Engineer: The site on this bacterial peptidoglycan-binding protein is mostly helical and rich in leucine and alanine, with aspartates in a neighbouring loop. How does a nanobody cover that greasy surface and still satisfy its polar edge?

The target: MSSIHQSEKYGTIDLESVAGLQTALVLLDVDSGEVDGILGPKTREAIKAFQAMAGLTADGVSGPQTRAALDAALTQLAETGL

The starting nanobody: EVQLVESGGGLVQPGGSLRLSCAASGVAFSALVAGWFRQAPGKGREFVATHSGTGSTERTNYADSVKGRFTISRDNAGNSVYLQMNSLRAEDTAVYYCLFLGVSVDSPGPFQTYWGQGTQVTVSS

Folding the sequences together gives this model.
């Protein structure tokens, strides 16, 4: 199961990595923190906020469903020109 | 089914103001991004403004041609987005479309972009 986002606008983002996860959350304006590769409390809160918007269980854990939703959201941003 | 309904358009003199509203139904949860595009006769659709995030992550973006004159705002509880348009000019004449990036209540699945039907804004003396 691949958790790689690819688009012309954002390039390649490895959503299984903490840095890639943080990059996605910042691009979606759900996280205002820095991409430091460290899964801390702010990153967990951003995951919960995103999960709520996606209709997922807001447990703060980036599982396969959360990663798929992140990829879909980034794809829509890229395709819509937002 | 997702439906976006724009309102608040009309005819206004240069220098005047209008407030556009867009109400969404059928979007599950808060939309990730809400925004406005516009299309003048014979031209392509043009970005106007977006609103994303909440609280400390809130971010607004504007096309250069509208910065300082237009303000986007959003009511997440009501699934509504607004565009306050001040100091209007003839070149602002266009059909204005709202958009929401979100998840449908009726077809839960990946995020999608939904568009309204448009509301006409005409700036003419």
């Amino acid at each position: 199961m691949s958790s790689i986002h690819q688009s012309e606008k954002y390039g390649t983002i490895d959503l299984e990595s903490v840095a890639g996860l943080q990059t996605a959350l910042v691009l979606l304006d759900v996280d205002s923190g820095e991409v430091d590769g460290i899964l801390g409390p702010k990153t967990r809160e951003a995951i919960k906020a995103f999960q709520a918007m996606a209709g997922l269980t807001a447990d703060g854990v980036s599982g396969p469903q959360t990663r798929a939703a992140l990829d879909a959201a980034l794809t829509q941003l890229a395709e819509t020109g937002l | 089914e997702v439906q976006l309904v724009e309102s608040g358009g009309g005819l206004v003199q240069p220098g005047g103001s209008l407030r556009l509203s867009c109400a969404a139904s059928g979007v599950a949860f808060s939309a990730l991004v809400a925004g406005w595009f516009r299309q003048a006769p014979g031209k392509g659709r043009e970005f106007v403004a977006t609103h994303s995030g909440t609280g400390s992550t809130e971010r607004t973006n504007y096309a250069d041609s509208v910065k300082g004159r237009f303000t986007i705002s959003r009511d997440n509880a009501g699934n509504s987005v607004y565009l306050q348009m001040n100091s209007l000019r003839a070149e602002d004449t266009a059909v204005y479309y709202c958009l929401f990036l979100g998840v449908s209540v009726d077809s839960p699945g990946p995020f999608q972009t939904y568009w309204g039907q448009g509301t006409q804004v005409t700036v003419s003396s």

Analyst: All the structures and outcomes here come from computation, and none from measurement. Numbering is sequential along each chain, not by an antibody scheme.

Engineer: The first round pairs V103L and T113F in CDR3. Val103 rests on target Ala54, and Thr113 hydrogen-bonds to target Gln76 and Thr80. Would ordering this give me a better binder?

Analyst: No, a far worse one is predicted. No reliable complex emerges. Phenylalanine cannot make threonine's side-chain hydrogen bonds, a plausible cost, though either substitution could be responsible.

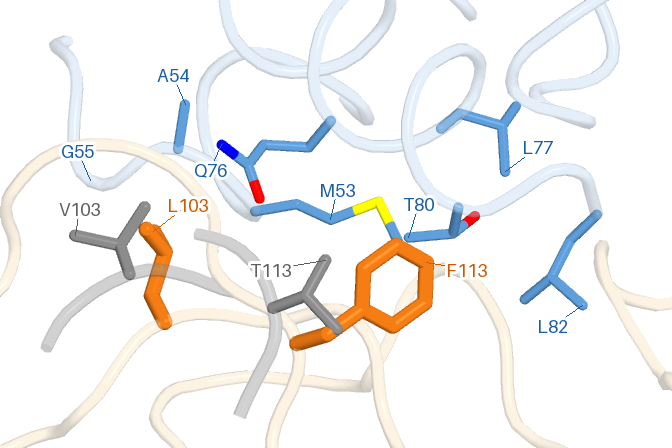
V103L and T113F near target Ala54, Gln76 and Thr80, with old side chains gray, new ones orange and target residues blue. In every panel, a dashed line is a polar contact in that particular model; the text goes by what most predictions agree on, which may be fewer bonds.

Engineer: Next are F29L and V33R in CDR1. Phe29 lies against target Met53 and Gly55, and Val33 against target Leu82. Would you expect a looser hold?

Analyst: No, the modelled hold tightens, and this becomes the parent. Leu29 makes no lasting contact, and binder Phe37 leaves Leu82. But Arg33 forms a salt bridge with target Asp29, hydrogen-bonds to the backbones of Leu27 and Leu82, and lies against Leu77 and Leu82. That network probably explains the gain, although the substitutions come together.

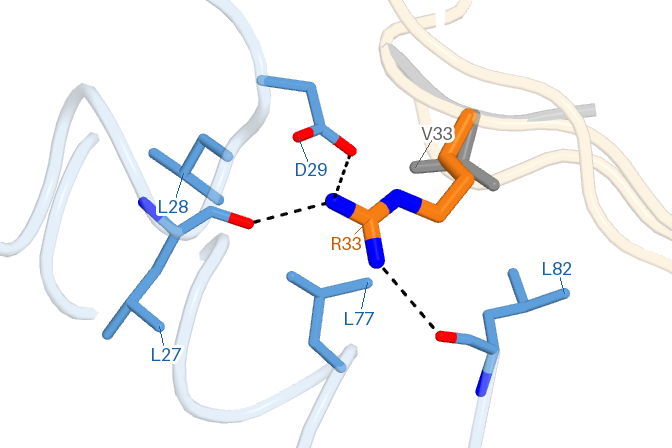
V33R with target Leu27, Leu28, Asp29, Leu77 and Leu82.

Engineer: Ser52 in CDR2 hydrogen-bonds to target Asp29. Does the S52Y variant lose affinity?

Analyst: Yes, predicted affinity drops. Tyrosine touches Asp29 without the hydrogen bond. Binder Thr57 loses its hold on target Asp29 and Val30, and Arg33 trades a backbone bond from Leu82 to Leu28. The ring may crowd this loop.

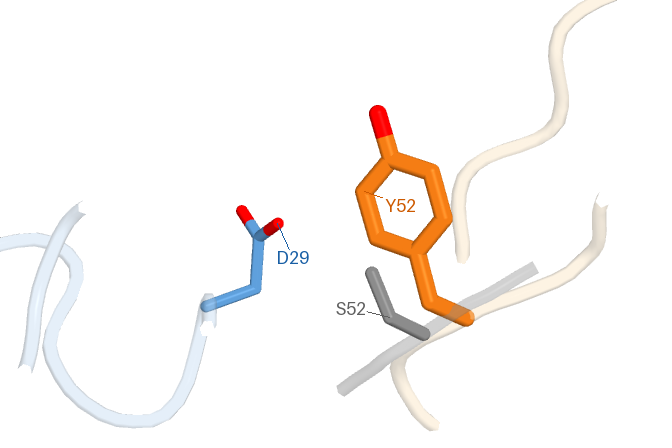
S52Y beside target Asp29.

Engineer: Now S30K and G35E in CDR1. Ser30 hydrogen-bonds to the backbone of target Met53, and Gly35 grazes target Leu82. Do they bring stronger binding than the parent's?

Analyst: No, computed binding weakens greatly. Lys30 only brushes target Ala52 and Met53, while Glu35 presses against Leu82. The lost hydrogen bond or a charge beside leucine could each be the cost.

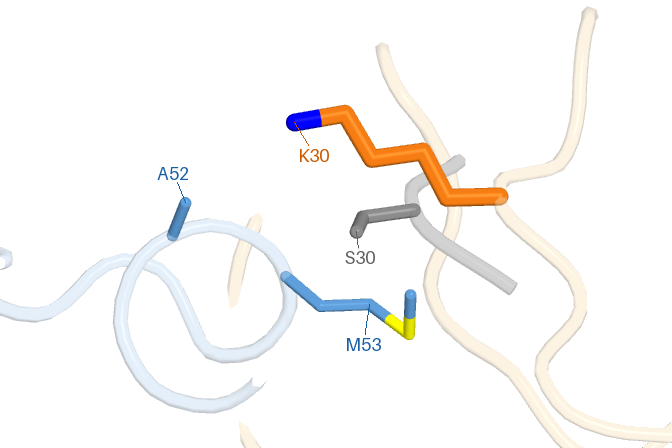
S30K near target Ala52 and Met53.

Engineer: Would ordering S52H, replacing the serine that bonds to target Asp29, give me a better binder?

Analyst: No, it is predicted to be worse. Histidine keeps that bond, yet Thr57 again loses target Val30, and Arg33 its bond to Leu82. Size therefore seems to matter, beyond hydrogen bonding alone.

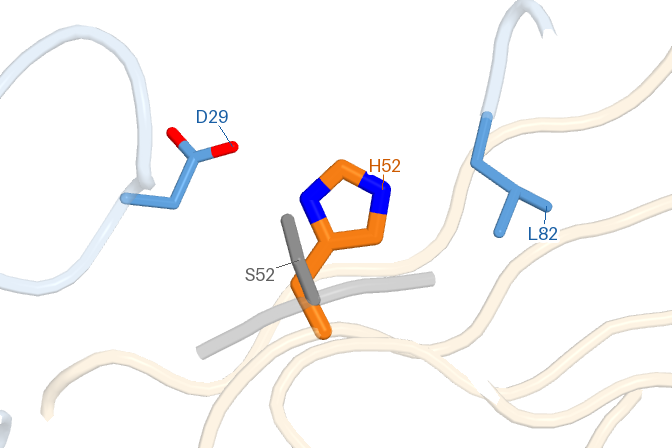
S52H with target Asp29 and Leu82.

Engineer: Take T57G with L101F. Thr57 in CDR2 bonds to the backbone of target Asp29 and touches Val30, Asp31 and Ser32; Leu101 in CDR3 sits on target Gln76 and Leu77. Would you expect the hold to loosen?

Analyst: Yes, drastically, in the prediction. There is no dependable pose to inspect. Glycine removes a contacting side chain and phenylalanine adds bulk against a helix, and either might hurt.

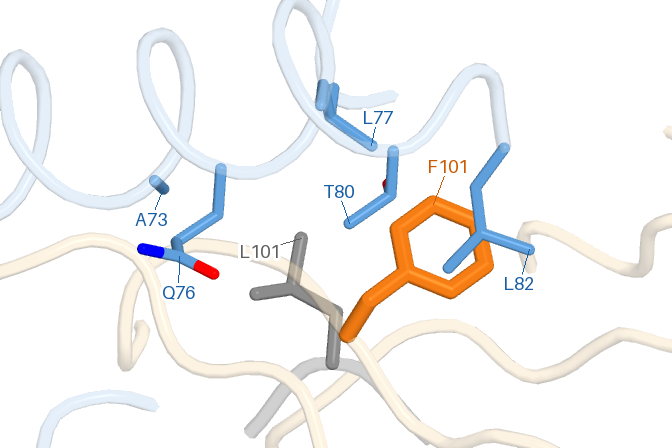
L101F laid onto the parent's pose, near target Gln76 and Leu77.

Engineer: Arg33 links target Asp29 with the Leu27 and Leu82 backbones. Does R33H lose affinity?

Analyst: Yes, the predicted loss is large. Histidine still touches target Leu77 and Leu82, but the salt bridge and both hydrogen bonds vanish, and new contacts elsewhere do not compensate. This single substitution suggests that arginine's reach and charge matter.

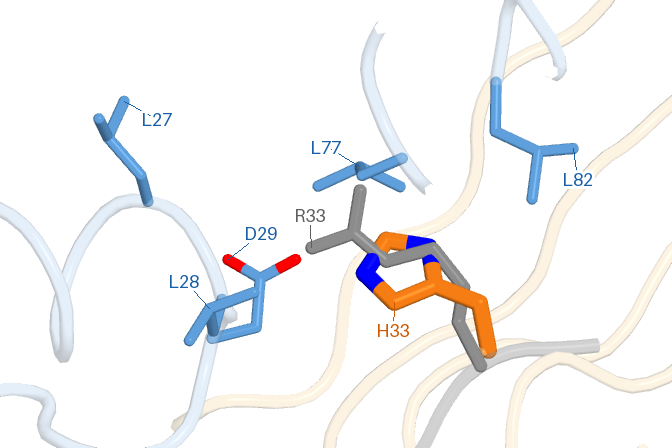
R33H with target Leu27, Asp29, Leu77 and Leu82.

Engineer: R33F replaces the same networked arginine, alongside F111S. Phe111 in CDR3 covers target Phe50, Ala54, Ala69, Ala72 and Ala73. Is the resulting binding stronger?

Analyst: No, it is modelled as far weaker, with no settled arrangement. The pair presumably removes both a polar anchor and a hydrophobic one.

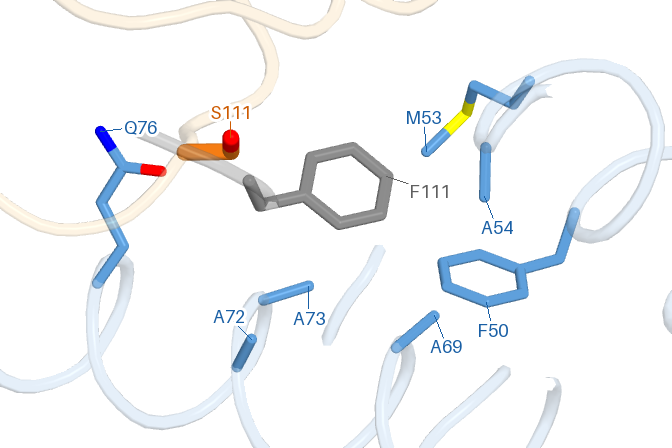
F111S near target Phe50, Ala54, Ala69, Ala72 and Ala73.

Engineer: What about R33K with G35R, changing the partner of target Asp29 and the glycine at the edge of Leu82? Would that be a better binder to order?

Analyst: No, the prediction is much worse and gives no trustworthy complex. Lysine keeps the charge but has fewer hydrogen-bond donors, while Arg35 may lack room. I cannot separate the two.

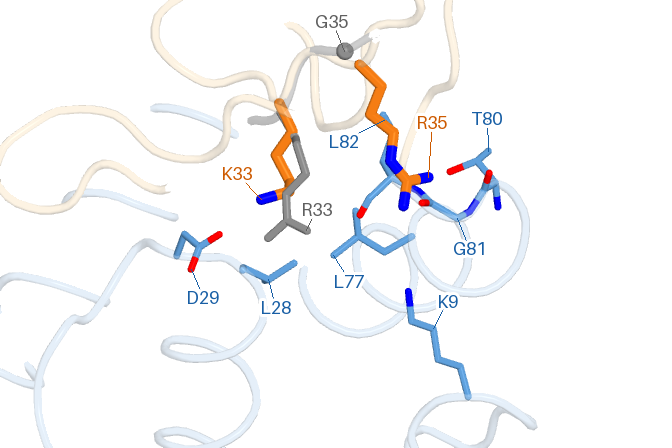
R33K and G35R laid onto the parent's pose, near target Asp29 and Leu82.

Engineer: Next come L32R and G35K. Leu32 in CDR1 nestles against target Leu28 and Met53, and Gly35 skims Leu82. Would you expect the hold to loosen?

Analyst: Yes, the computed hold is far looser, and the binder's placement is uncertain. Both substitutions put charge against nonpolar side chains, where shedding water is probably costly.

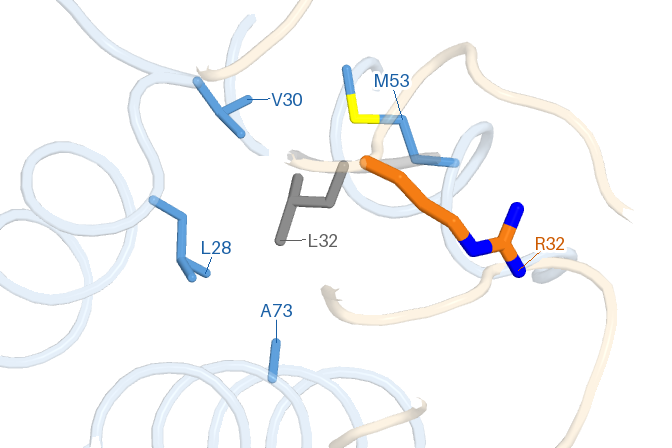
L32R laid onto the parent's pose, near target Leu28 and Met53.

Engineer: Thr57 runs along the target loop from Asp29 to Ser32. Does T57R lose affinity?

Analyst: No, predicted affinity is roughly preserved, and the parent stays. Arginine touches only Ser32, with no salt bridge to the nearby aspartates. Threonine's particular contacts appear dispensable here.

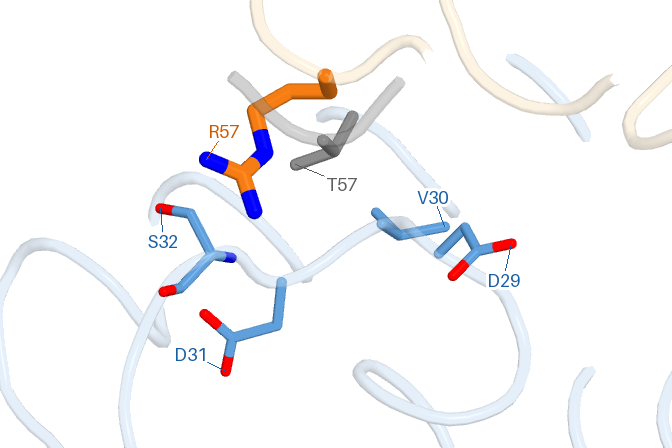
T57R beside target Asp29, Val30, Asp31 and Ser32.

Engineer: Ala34 in CDR1 has only glancing contact with target Leu82. Does A34M bring stronger binding than the parent's?

Analyst: Yes, stronger binding is predicted, and this is the new parent. Met34 has no persistent target contact, although binder Phe37 regains Leu82. This position usually faces a nanobody's core, so better internal packing is possible, but the contacts do not establish it.

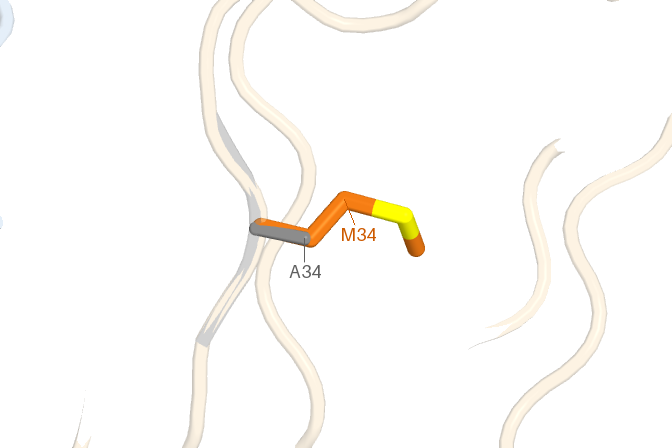
A34M, with no target residue close enough to draw.

Engineer: Leu32 now meets target Leu28, Phe50 and Met53. Would ordering L32Y give me a better binder?

Analyst: No, a much worse one, by prediction. Tyrosine touches Met53 and bonds to its backbone, but gives up Leu28 and Phe50. Binder Ser52 and Thr57 also lose their bonds to target Asp29. This spot seems to suit a compact, nonpolar side chain.

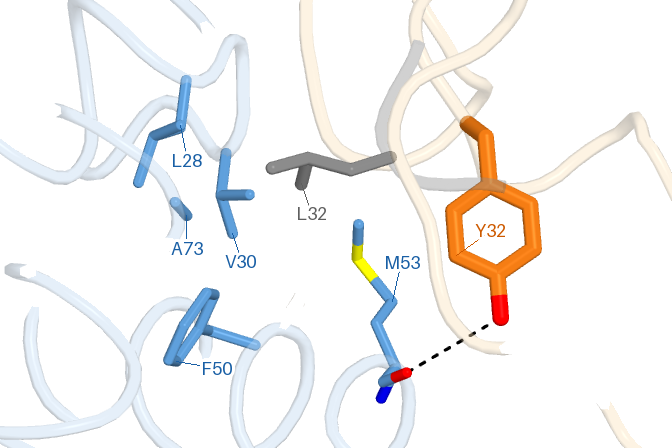
L32Y with target Leu28, Phe50 and Met53.

Engineer: Consider L101F with T113A. Leu101 contacts target Gln76 and Leu77, while Thr113 bonds to Gln76 and rests on Thr80. Would you expect a looser hold?

Analyst: Yes, a far looser one is expected. Phe101 adds target Ala73, but Ala113 loses the Gln76 bonds and hardly reaches Thr80. Binder Thr57 loses most of its contacts, and Arg33 comes near the like charge of target Lys9. The binder appears to shift, though neither substitution is isolated.

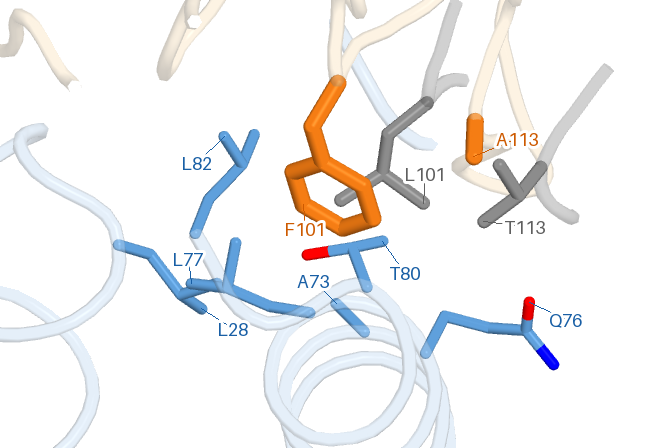
L101F and T113A near target Ala73, Gln76, Leu77 and Thr80.

Engineer: In CDR3, Leu99 touches target Leu82, and Pro108 touches target Gly55. Does the L99F and P108T variant lose affinity?

Analyst: Yes, computed affinity falls. Phe99 keeps Leu82, but Thr108 leaves Gly55. Binder Arg33 no longer lies against Leu82, nor Phe111 against target Ala69. Crowding at Leu82 or a floppier loop could account for it.

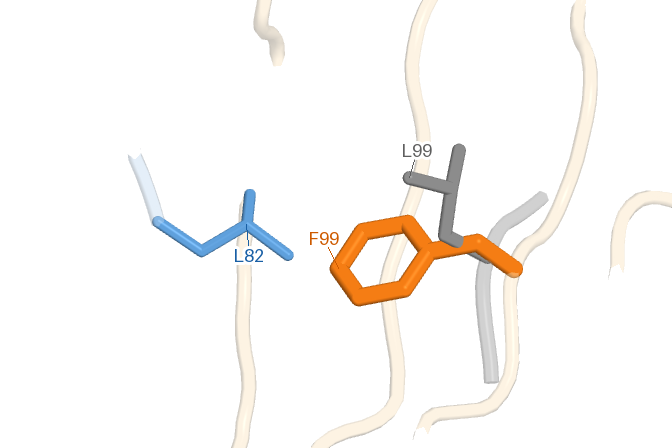
L99F beside target Leu82.

Engineer: Now G35R and F111Q. Gly35 borders target Leu82, and Phe111 spans target Phe50, Met53 and several alanines. Does binding become stronger?

Analyst: No, predicted binding weakens sharply, and no credible pose results. Glutamine is probably a poor cover for that greasy patch, but every pair that charges position 35 also fares badly, so the cause stays ambiguous.

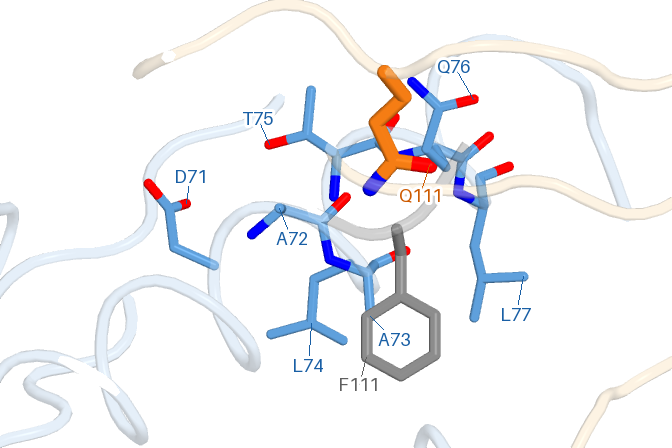
F111Q laid onto the parent's pose, near target Ala72, Ala73 and Gln76.

Engineer: D106G and P110A are both in CDR3. Asp106 has no stable target contact, and Pro110 just brushes target Ala72. Would ordering them give me a better binder?

Analyst: Yes, a better one is predicted, and it becomes the parent. Neither new residue holds the target, while binder Phe111 gains Ala72 and gives up Met53. Added flexibility may let the ring settle, but the contacts explain little, and neither substitution earns the credit alone.

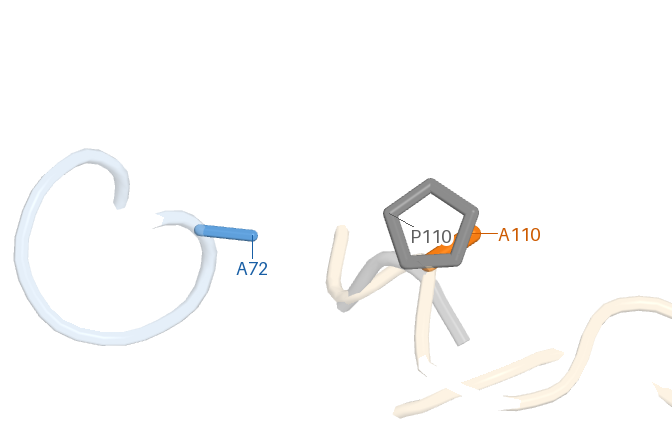
P110A near target Ala72.

Engineer: Then S52K with P108Y, replacing the serine bonded to target Asp29 and the proline on target Gly55. Would you expect the hold to loosen?

Analyst: Yes, it loosens in the model. Tyr108 keeps Gly55, but Lys52 touches Asp29 with neither a hydrogen bond nor a salt bridge. Binder Arg59 loses Asp29, and Thr57 loses Val30, as with every larger residue at 52. Crowding is again plausible, though Tyr108 may contribute.

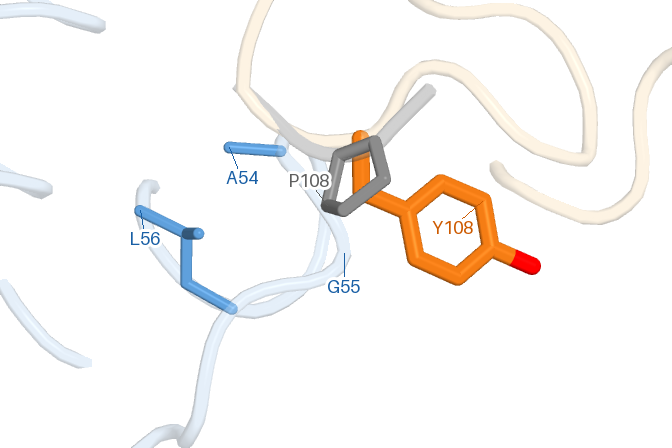
P108Y near target Ala54, Gly55 and Leu56.

Engineer: Which design comes out best overall?

Analyst: The one carrying F29L, V33R, A34M, D106G and P110A. It is predicted to bind far better than the start, with a confidently modelled interface.

Its sequence: EVQLVESGGGLVQPGGSLRLSCAASGVALSALRMGWFRQAPGKGREFVATHSGTGSTERTNYADSVKGRFTISRDNAGNSVYLQMNSLRAEDTAVYYCLFLGVSVGSPGAFQTYWGQGTQVTVSS

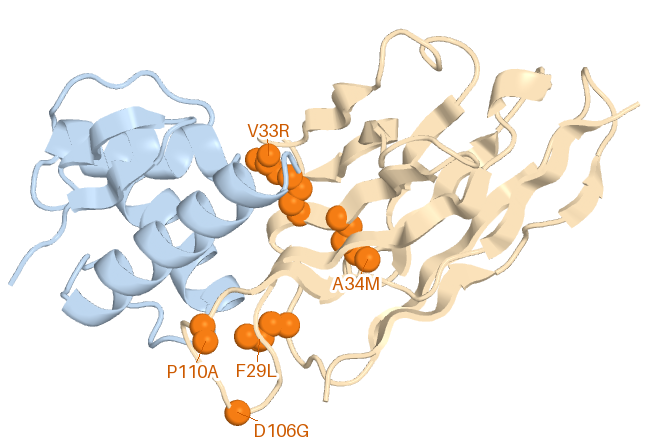
The whole final complex, with the target pale blue, the binder pale orange and side chains that differ from the start as orange spheres.

Engineer: So what does this target want from a binder?

Analyst: The predictions favor nonpolar cover with well-placed polar anchors. At target Asp29, that means arginine at binder position 33, also reaching the Leu27 and Leu82 backbones, and a small hydrogen-bonding serine at 52. They favor leucine at 32 against target Leu28, and methionine at 34, probably acting indirectly. Position 57 tolerates arginine as well as threonine.

The evidence for CDR3 comes from paired substitutions, so it is less certain. It points to Phe111 over target Phe50 and the alanines, Leu99 on Leu82, Leu101 on Gln76 and Leu77, Pro108 on Gly55, and Thr113 bonded to Gln76, with Gly106 and Ala110 together in the loop.

The predictions argue against bulk at 32 or 52 and against replacing Arg33. More tentatively, they disfavor charge at 35, polar residues at 111, and removing the hydroxyl at 113.